The binder covered a surface made mostly of β-strands on a DUF6504 domain-containing protein from a Bacillota bacterium, where arginines lay among aliphatic side chains and beside an acidic loop. All structures here were modelled, and each outcome is a prediction from the modelled interface rather than a measurement.

Target sequence: MTHRVNAPIRVICRGKQPVAFSWGGRLYTIVQVIDSWKEMGEWWEKAPEITVYQVMTDDQGLYELHYQAVGRWILYKIYD

Starting antibody Fv: VH: QVQLQESGGDLVKPGGSLRLSCAASGFNANKLWGNWVRQAPGKGLEWLSSISPDSSTINYADSVKGRFTISRDNAKNSLYLQMNSLRAEDTAVYYCARAVQMTEDNKVLVYWGQGTLVTVSS VL: QSALTQPPSASGSPGQSVTISCTGTSSLIGDNDYVSWYQQHPGKAPKLMIYEVSGLYSGVPDRFSGSKSGNTASLTVSGLQAEDEADYFCSSNTDSGKIVFGGGTKLTVL

Here is the predicted structure of the unmutated complex.
Amino acid sequence: MTHRVNAPIRVICRGKQPVAFSWGGRLYTIVQVIDSWKEMGEWWEKAPEITVYQVMTDDQGLYELHYQAVGRWILYKIYD
Amino acid sequence: QVQLQESGGDLVKPGGSLRLSCAASGFNANKLWGNWVRQAPGKGLEWLSSISPDSSTINYADSVKGRFTISRDNAKNSLYLQMNSLRAEDTAVYYCARAVQMTEDNKVLVYWGQGTLVTVSS
Amino acid sequence: QSALTQPPSASGSPGQSVTISCTGTSSLIGDNDYVSWYQQHPGKAPKLMIYEVSGLYSGVPDRFSGSKSGNTASLTVSGLQAEDEADYFCSSNTDSGKIVFGGGTKLTVL
């Protein structure tokens, strides 16, 4: 089961690798990037390419984060 | 399960040396800062040293500078503290900790080990 | 003596609120958001509770909150419970890359 959030978040990176994010006033530490890939935006809307990260946090939560541009990250969904 | 495990604490005489190790398991700690923090019996926390993920930045507390050396081995997911010229006041529980660098000047200690006891006594 | 000053003790009854102060300098507290709070039960390692003055670490109950005014940061524990009995340490970062802890406050639940 997944829960779609689609909310802007702050992501802390070391280089290109996310290591933590904050959401809802809480800090989550990323222990593993399970998978990552790029998705193309719609050409007729000039939507940018995004990079998707599936991450696991230290409390074993599973999240999908979207990197859209410098300083623009989205928590897209939570995997229950 | 995310875990930091210290080892190497022992009883040692003044002037002696000791090497502490800290192994991270259940996660890759290579992108986090390494830290050592100690706590003398019945006392507060004292930060001792930090090392950046690539070992390019190393900081020491004045109390240990010149006597203690922090290092890391990212291939082994491990952090070390070499302690030389030990004194009675170095008696403490030694914690390793990993920090997220939230901003250039702000490091937050997000993971802690359970500590290893170092006793310096004649 | 630490550059961050905390009272040595604080107490409250179950269900009440307690506030623990942490006073330092403008470079440690007033001019930045570097304050964190750590909880330590007897015989256990410290645990991160609060980051950047007021943010919660994942898994920390909402009854913990942080704030600052001038050069004093505060940790407030509301709805006090027996398991909140512990030592609490504030921390900050210096401009030279060092971490500073307060002296600690022993919180007793009466």
């Amino acid at each position: 089961m997944t829960h779609r959030v689609n909310a802007p978040i702050r992501v802390i990176c070391r280089g290109k690798q996310p290591v933590a994010f904050s959401w809802g006033g809480r800090l989550y530490t990323i222990v593993q990037v399970i998978d990552s890939w790029k998705e193309m935006g719609e050409w007729w809307e000039k939507a940018p390419e995004i990079t998707v990260y599936q991450v696991m946090t230290d409390d074993q939560g599973l999240y999908e984060l979207h990197y859209q541009a410098v300083g623009r990250w989205i928590l897209y969904k939570i995997y229950d | 399960q995310v875990q930091l495990q210290e080892s190497g604490g022992d009883l040692v005489k003044p002037g002696g040396s000791l090497r502490l190790s800290c192994a991270a398991s259940g996660f890759n700690a290579n992108k986090l800062w390494g830290n050592w923090v100690r706590q003398a019996p019945g006392k507060g926390l004292e930060w001792l040293s930090s090392i950046s993920p690539d070992s390019s930045t190393i900081n020491y507390a004045d109390s240990v500078k010149g006597r203690f050396t922090i290092s890391r081995d990212n291939a082994k997911n491990s952090l070390y503290l070499q302690m030389n010229s030990l004194r009675a006041e170095d008696t403490a529980v030694y914690y390793c900790a990993r920090a997220v660098q939230m901003t250039e000047d702000n490091k937050v200690l997000v993971y802690w080990g359970q500590g290893t006891l170092v006793t310096v006594s004649s | 003596q630490s550059a961050l000053t905390q009272p040595p003790s604080a107490s409250g009854s179950p269900g009440q609120s307690v506030t623990i102060s942490c006073t330092g300098t403008s470079s440690l507290i007033g001019d930045n958001d570097y304050v964190s709070w750590y909880q330590q039960h007897p015989g256990k390692a410290p645990k991160l509770m609060i980051y950047e003055v007021s943010g919660l670490y994942s898994g920390v109950p909402d009854r913990f909150s942080g704030s600052k005014s001038g050069n004093t940061a505060s940790l407030t524990v509301s709805g006090l419970q027996a398991e909140d009995e512990a030592d609490y340490f504030c921390s900050s970062n210096t401009d030279s890359g060092k971490i500073v802890f307060g002296g600690g406050t022993k919180l007793t639940v009466l």

Binder residues carry H: or L: for the heavy or light chain, and target residues have no prefix. Numbering is sequential along each chain. Each variant was made from, and compared with, the baseline, meaning the best design so far.

## Variant 1

The edits were H:Ser52→Asn, L:Tyr51→Arg and L:Ser58→Arg. H:Ser52 had grazed Arg14, L:Tyr51 had rested on Arg26 and Leu27, and L:Ser58 had paired backbones with Leu27 while touching Tyr28. With these edits in place, the binder was predicted to fall far below the baseline. No reliable pose emerged, perhaps because two positive charges had been added near Arg26.

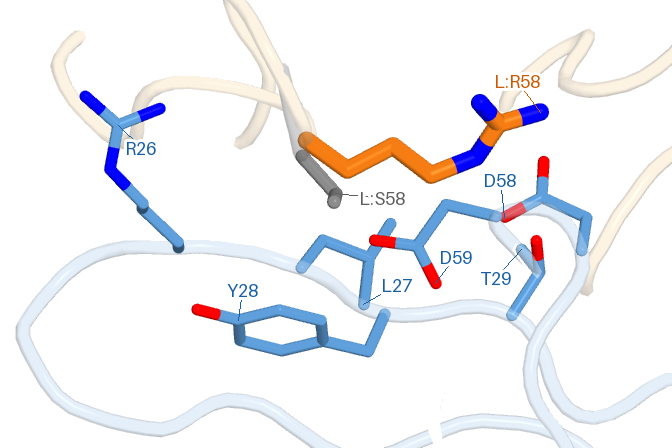
L:Ser58→Arg overlaid on the earlier pose near Leu27, Tyr28 and Asp58, with the old side chain gray, the new orange and target residues blue. Here and below, any dashes link polar atoms that lie close in one sampled model; the text goes by what most predictions agree on, which may be fewer bonds.

## Variant 2

H:Phe27→Trp changed a ring lying against Val31, while H:Pro53→Asp and H:Gln101→Glu changed residues that respectively touched and hydrogen-bonded to Arg14. The prediction: a better binder, which became the baseline. The tryptophan stayed on Val31, and both acids formed salt bridges with Arg14. Charge pairing probably outweighed the contacts lost between H:Val2 and Asp58 and between H:Lys31 and Val19.

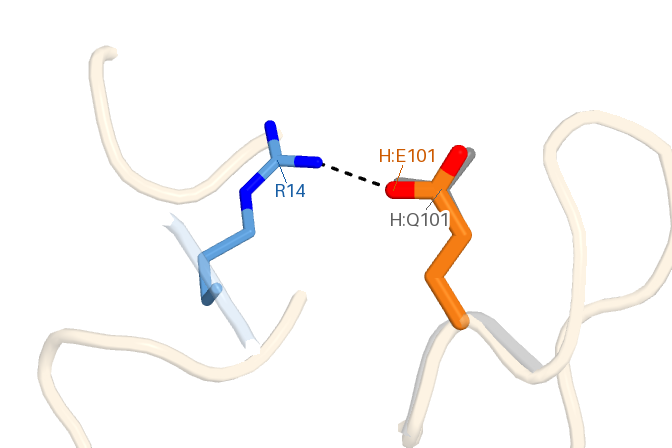
H:Gln101→Glu beside Arg14.

## Variant 3

H:Met102→Phe came with L:Tyr57→Gly and L:Ser58→Trp. The methionine had lain against Ile12 and Leu27, its backbone bonded to Arg10. The tyrosine had covered Leu27 and hydrogen-bonded to Thr29 and Asp58, and the serine had paired with Leu27. The model indicated a greatly weakened interface and could not place the binder with confidence. Glycine may have loosened the paired segment, or the new rings may have crowded the surface.

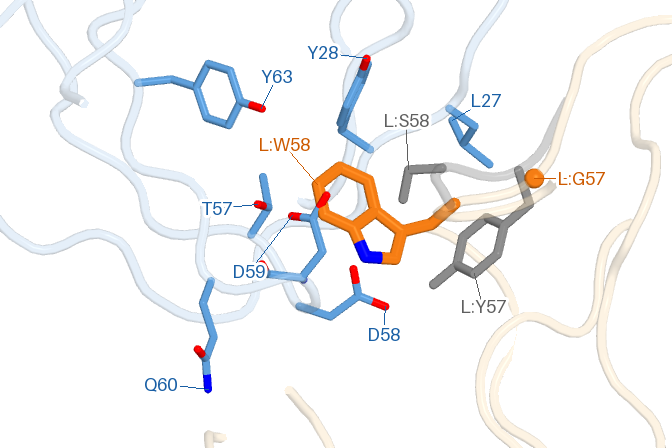
L:Ser58→Trp and L:Tyr57→Gly overlaid on the earlier pose near Leu27, Tyr28 and Asp58.

## Variant 4

H:Lys31→Glu, H:Met102→Ile and L:Glu52→Asp altered, in turn, a contact with Arg14, packing against Ile12 and Leu27, and a salt bridge to Arg10. So edited, the binder was expected to underperform the baseline by a wide margin. H:Glu31 touched Arg14 and Val19 without forming a salt bridge, H:Ile102 lost Leu27, and L:Asp52 lost Arg10. The last two side chains probably lacked the necessary reach.

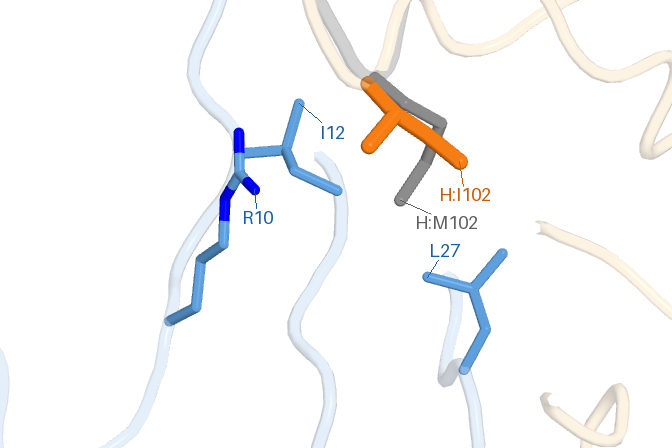
H:Met102→Ile among Arg10, Ile12 and Leu27.

## Variant 5

L:Leu56→Tyr and L:Ser58→Ala fell in the segment whose backbone bonded to Gly25 and Leu27, with the leucine against Arg26 and the serine against Tyr28. The computed result: essentially no change in binding, and the baseline stood. An additional hydrogen bond from the serine to Leu27 vanished, as did the packing of L:Tyr57 against Thr29. The backbone pairing survived, which likely explained the tolerance.

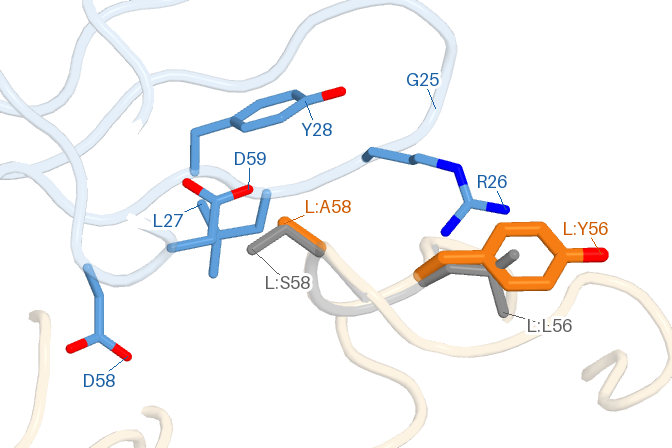
L:Leu56→Tyr and L:Ser58→Ala along Gly25, Arg26, Leu27 and Tyr28.

## Variant 6

H:Val100→Ser and L:Tyr51→Asp replaced a valine seated on Ile12 and Ala20 and a ring spanning Arg26 and Leu27. Modelling suggested that the pair severely weakened the interface. No dependable pose was found, but small polar groups would probably make poor partners for these largely nonpolar contacts.

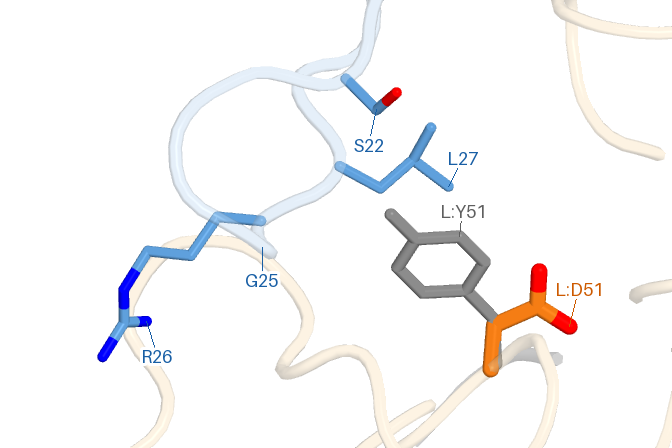
L:Tyr51→Asp overlaid on the earlier pose near Arg26 and Leu27.

## Variant 7

H:Ser52→Asn, at the fringe of Arg14, joined L:Tyr57→Phe and L:Ser58→Pro. The tyrosine had hydrogen-bonded to Thr29 and Asp58, and L:Ser58 to the Leu27 backbone. With all three in place, predicted binding dropped far below the baseline, and the pose was uncertain. Phenylalanine lacks the hydroxyl and proline the backbone NH, so lost hydrogen bonding was a plausible cause.

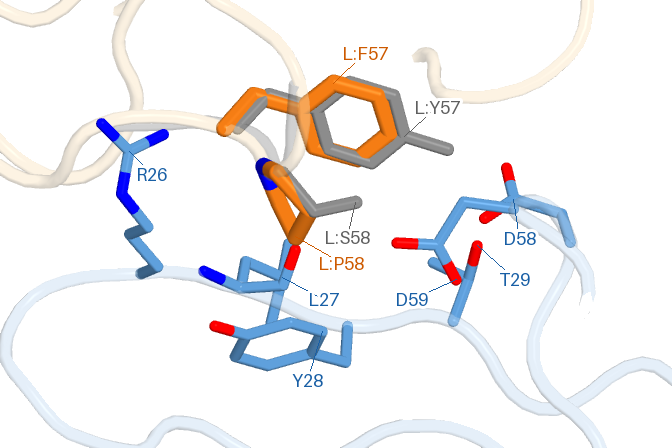
L:Tyr57→Phe and L:Ser58→Pro overlaid on the earlier pose near Leu27, Thr29 and Asp58.

## Variant 8

The edits were H:Val110→Met, H:Tyr111→Phe and L:Tyr51→Phe. The valine had touched Thr29, H:Tyr111 had hydrogen-bonded to Thr29 and leaned on Asp58, and L:Tyr51 had covered Arg26 and Leu27. The prediction: a worse binder. H:Met110 met Leu27 instead, H:Phe111 lost the hydrogen bond, and L:Phe51 lost Arg26. The salt bridge from H:Glu101 to Arg14 also broke, suggesting that the binder had shifted.

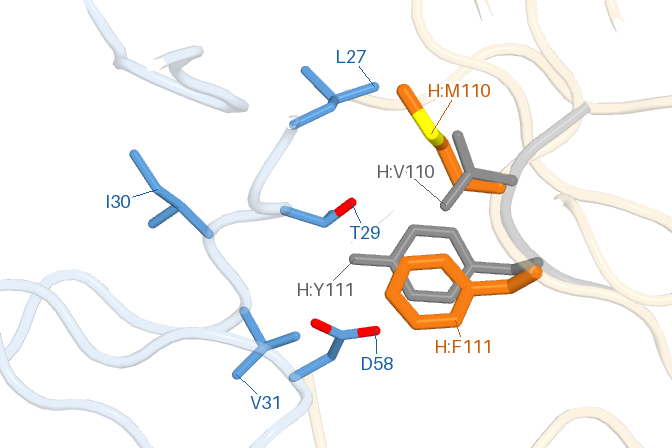
H:Tyr111→Phe and H:Val110→Met near Leu27, Thr29 and Asp58.

## Variant 9

H:Asp53→Tyr replaced a salt-bridge partner of Arg14, and L:Ser58→Trp the small residue beside Leu27 and Tyr28. According to the model, these edits greatly weakened the interface. The tyrosine still touched Arg14, but without charge pairing. The tryptophan kept the backbone bond and reached Asp58 and Asp59, while L:Tyr57 lost its packing against Thr29. The missing charge, the added bulk or both could have been responsible.

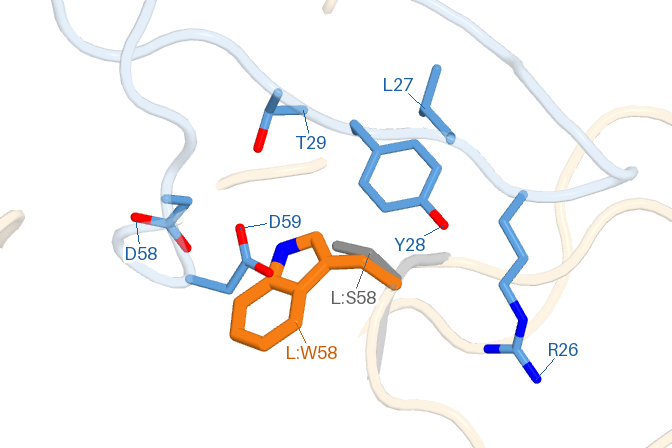
L:Ser58→Trp near Leu27, Tyr28, Asp58 and Asp59.

## Variant 10

H:Lys31→Trp and H:Met102→Tyr put rings where lysine had touched Arg14 and methionine had touched Ile12 and Leu27. Carrying both, the binder was predicted to trail the baseline by a long way. It had no trustworthy pose to examine, though rigid rings may have fitted poorly where flexible chains had lain.

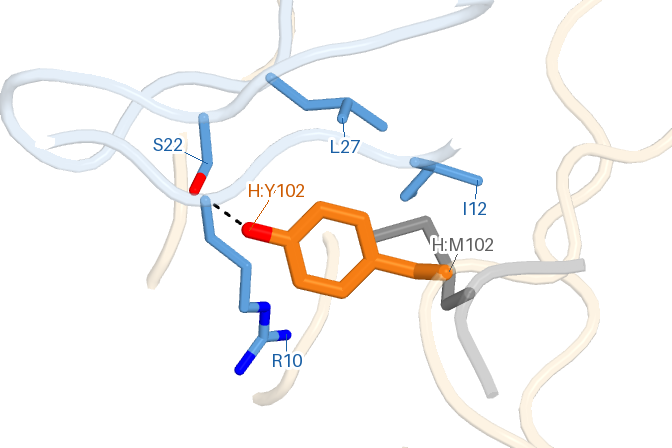
H:Met102→Tyr near Arg10, Ile12 and Leu27.

## Variant 11

H:Trp27→Phe and H:Glu101→Gln reversed earlier edits at Val31 and Arg14, while L:Asn32→His changed a residue with no lasting target contact. The modelled result: about the same binding, so the baseline was kept. H:Phe27 touched Val31, H:Gln101 made a hydrogen bond in place of the salt bridge, and the histidine gained no steady contact. By inference, the retained H:Asp53 had supplied much of the gain in variant 2.

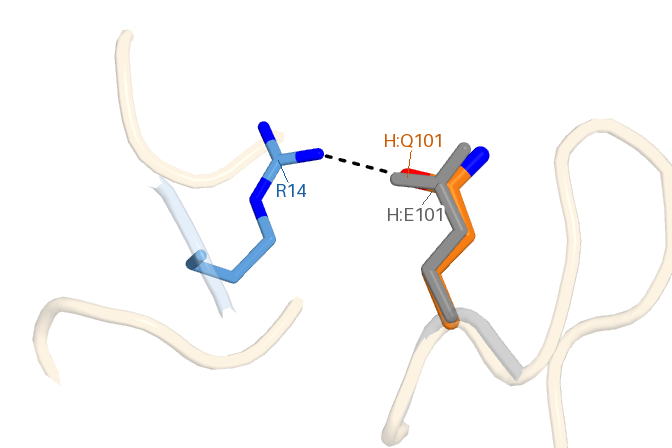
H:Glu101→Gln beside Arg14.

## Variant 12

H:Lys31→Leu was paired with L:Tyr51→Phe. The lysine had touched only Arg14, and the tyrosine Arg26 and Leu27. The model indicated a stronger interface, and this variant became the baseline. The leucine lay against Arg14, Gln17 and Val19, and the phenylalanine kept the tyrosine's contacts. Broader packing and the removal of a positive charge beside Arg14 probably helped, although neither edit was tested alone.

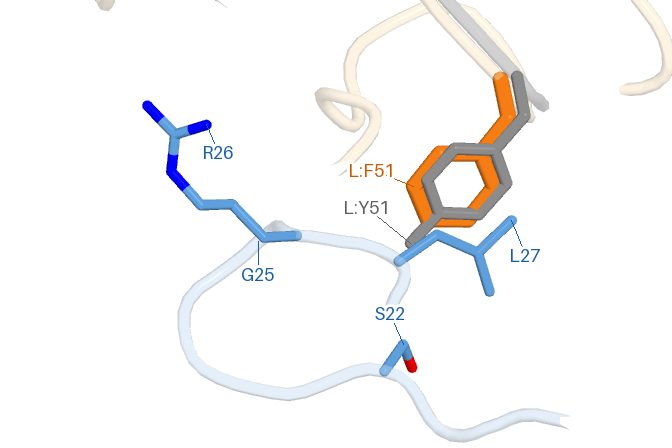
L:Tyr51→Phe near Arg26 and Leu27.

## Variant 13

The edits were H:Leu31→Phe, H:Tyr111→Phe and L:Phe51→Pro. The leucine had covered Arg14, Gln17 and Val19, the tyrosine Thr29 and Asp58, and the phenylalanine Arg26 and Leu27. With these in place, the binder was computed to underperform the baseline. H:Phe31 kept the same partners, but H:Phe111 lost the Thr29 hydrogen bond and L:Pro51 lost Arg26. L:Ser58 also gave up its additional bond to Leu27, so proline may have disturbed the neighbouring loop.

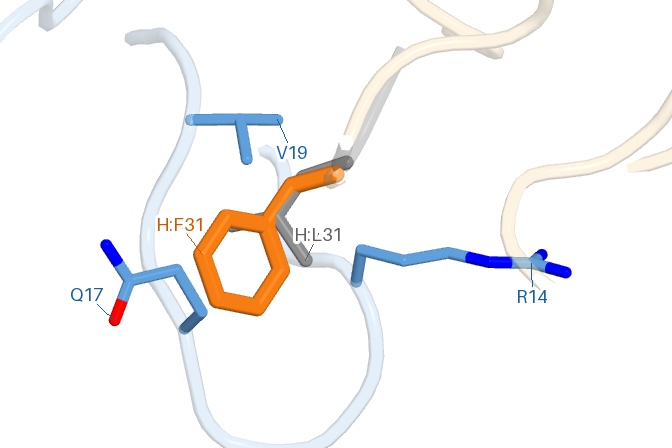
H:Leu31→Phe among Arg14, Gln17 and Val19.

## Variant 14

H:Trp27→Phe, H:Ala29→Leu and H:Tyr111→Phe were made together. The tryptophan had touched Val31, the alanine had made no steady contact, and the tyrosine had hydrogen-bonded to Thr29 beside Asp58. The prediction: a better binder, carried forward as the baseline.

H:Phe27 now spanned Val31, Gln32 and Met56, and H:Phe111 traded its hydrogen bond for contact with Val31. H:Val110 and L:Tyr57 no longer packed against Thr29. Neither phenylalanine had made these new contacts in earlier variants, so the gain seemed to depend on the combination. H:Leu29, still without a target partner, may have reshaped its loop.

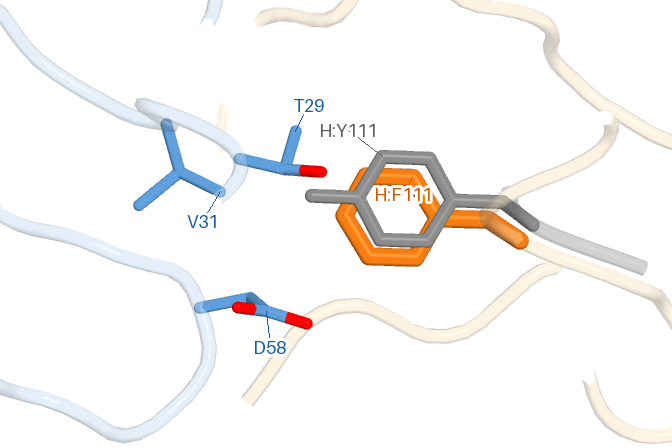
H:Tyr111→Phe near Thr29, Val31 and Asp58.

## Variant 15

H:Asp53→Glu lengthened an acid paired with Arg14, and L:Leu56→Gln replaced a side chain lying along Arg26. Modelling left the interface about as strong as before, and the baseline remained. The salt bridge, the Arg26 contact and the backbone bonds all persisted. At H:53, charge apparently mattered more than length.

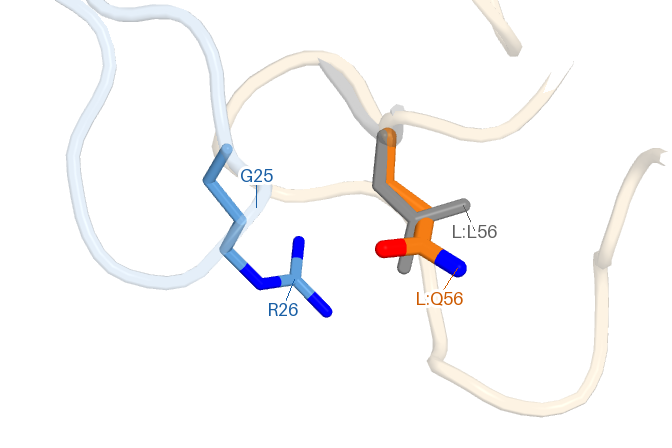
L:Leu56→Gln beside Gly25 and Arg26.

## Variant 16

H:Phe27→Lys replaced the ring on Val31, Gln32 and Met56, H:Asp53→Gln an acid at Arg14, and L:Leu56→Phe the leucine on Arg26. With these edits, the binder was predicted to fall well short of the baseline, by a large margin. H:Lys27 kept only Gln32. Arg14 lost its salt bridges to H:53 and H:Glu101, though it gained one to H:Asp54. H:Met102 also lost Arg10, and H:Phe111 lost Val31. Because L:Phe56 preserved its contacts, the heavy-chain edits were the likelier cause.

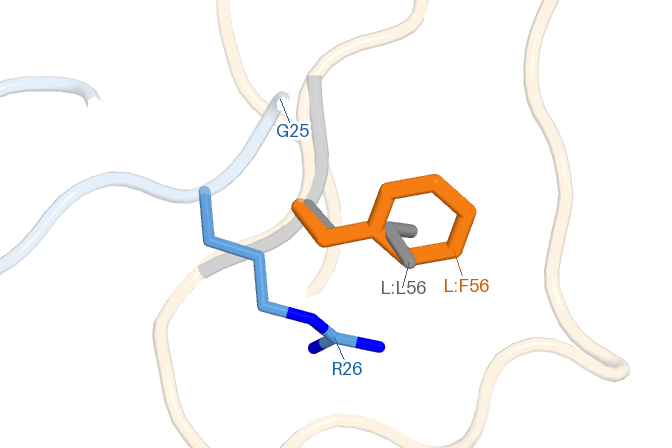
L:Leu56→Phe beside Gly25 and Arg26.

## Variant 17

L:Gly55→Leu and L:Leu56→Ile changed a glycine that had just brushed Gly25 and a leucine that had lain on Arg26, its backbone bonded to Gly25 and Leu27. The computed result: a worse binder. L:Leu55 settled against Gly25 and L:Ile56 kept the existing contacts, so the contacts did not explain the decline. Strain from replacing a loop glycine was one possibility.

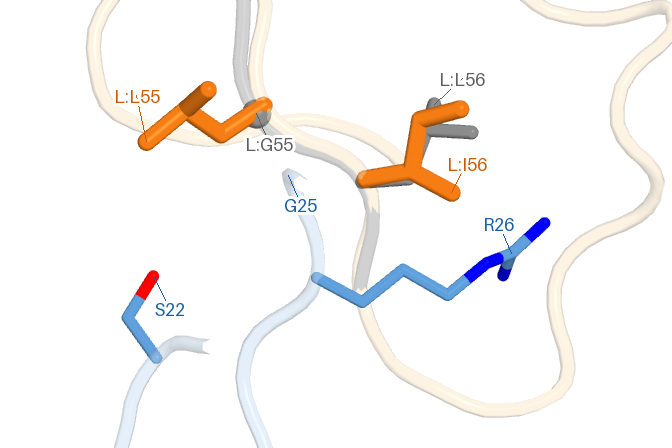
L:Gly55→Leu and L:Leu56→Ile near Ser22, Gly25 and Arg26.

## The resulting design

Variant 14 was the best overall, with a confidently modelled interface and far better predicted binding than the start. It carried H:Ala29→Leu, H:Lys31→Leu, H:Pro53→Asp, H:Gln101→Glu, H:Tyr111→Phe and L:Tyr51→Phe.

Final sequence: VH: QVQLQESGGDLVKPGGSLRLSCAASGFNLNLLWGNWVRQAPGKGLEWLSSISDDSSTINYADSVKGRFTISRDNAKNSLYLQMNSLRAEDTAVYYCARAVEMTEDNKVLVFWGQGTLVTVSS VL: QSALTQPPSASGSPGQSVTISCTGTSSLIGDNDYVSWYQQHPGKAPKLMIFEVSGLYSGVPDRFSGSKSGNTASLTVSGLQAEDEADYFCSSNTDSGKIVFGGGTKLTVL

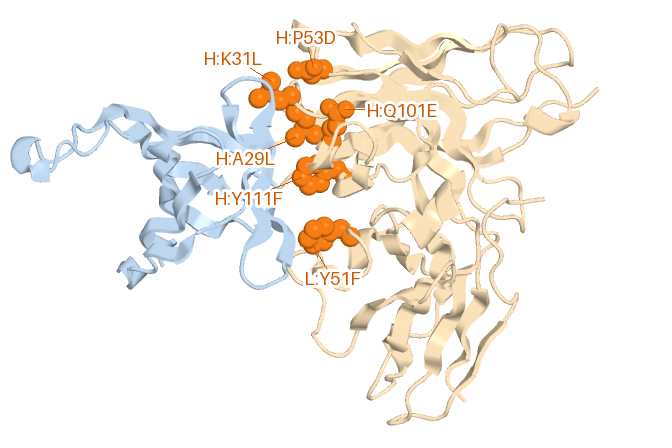
The final complex, with the target pale blue, the binder pale orange and side chains that differ from the start as orange spheres.

## What the target asked of a binder

Because edits came in groups, the preferences at single positions remained inferences. Around Arg14, the predictions favoured an acid of either length at H:53 and leucine at H:31, with glutamate or glutamine at H:101. They favoured nonpolar cover elsewhere: H:Val100 and H:Met102 over Ile12, L:Phe51 over Arg26 and Leu27, and H:Phe27 and H:Phe111 around Val31, accompanied by H:Leu29.

The favoured designs also kept the backbones of L:56 and L:58 paired with the target at Gly25 and Leu27, L:Tyr57 bonded to Thr29 and Asp58, and L:Glu52 and L:Asp62 bridged to Arg10 and Arg26, respectively. L:56 accepted varied side chains, whereas L:58 fared best as serine or alanine. Predicted binding fell in variants that removed the H:53 acid, put a charge at H:27 or L:51, introduced proline at L:51 or L:58, shortened L:Glu52, or replaced H:Val100, H:Met102, L:Gly55 or L:Tyr57.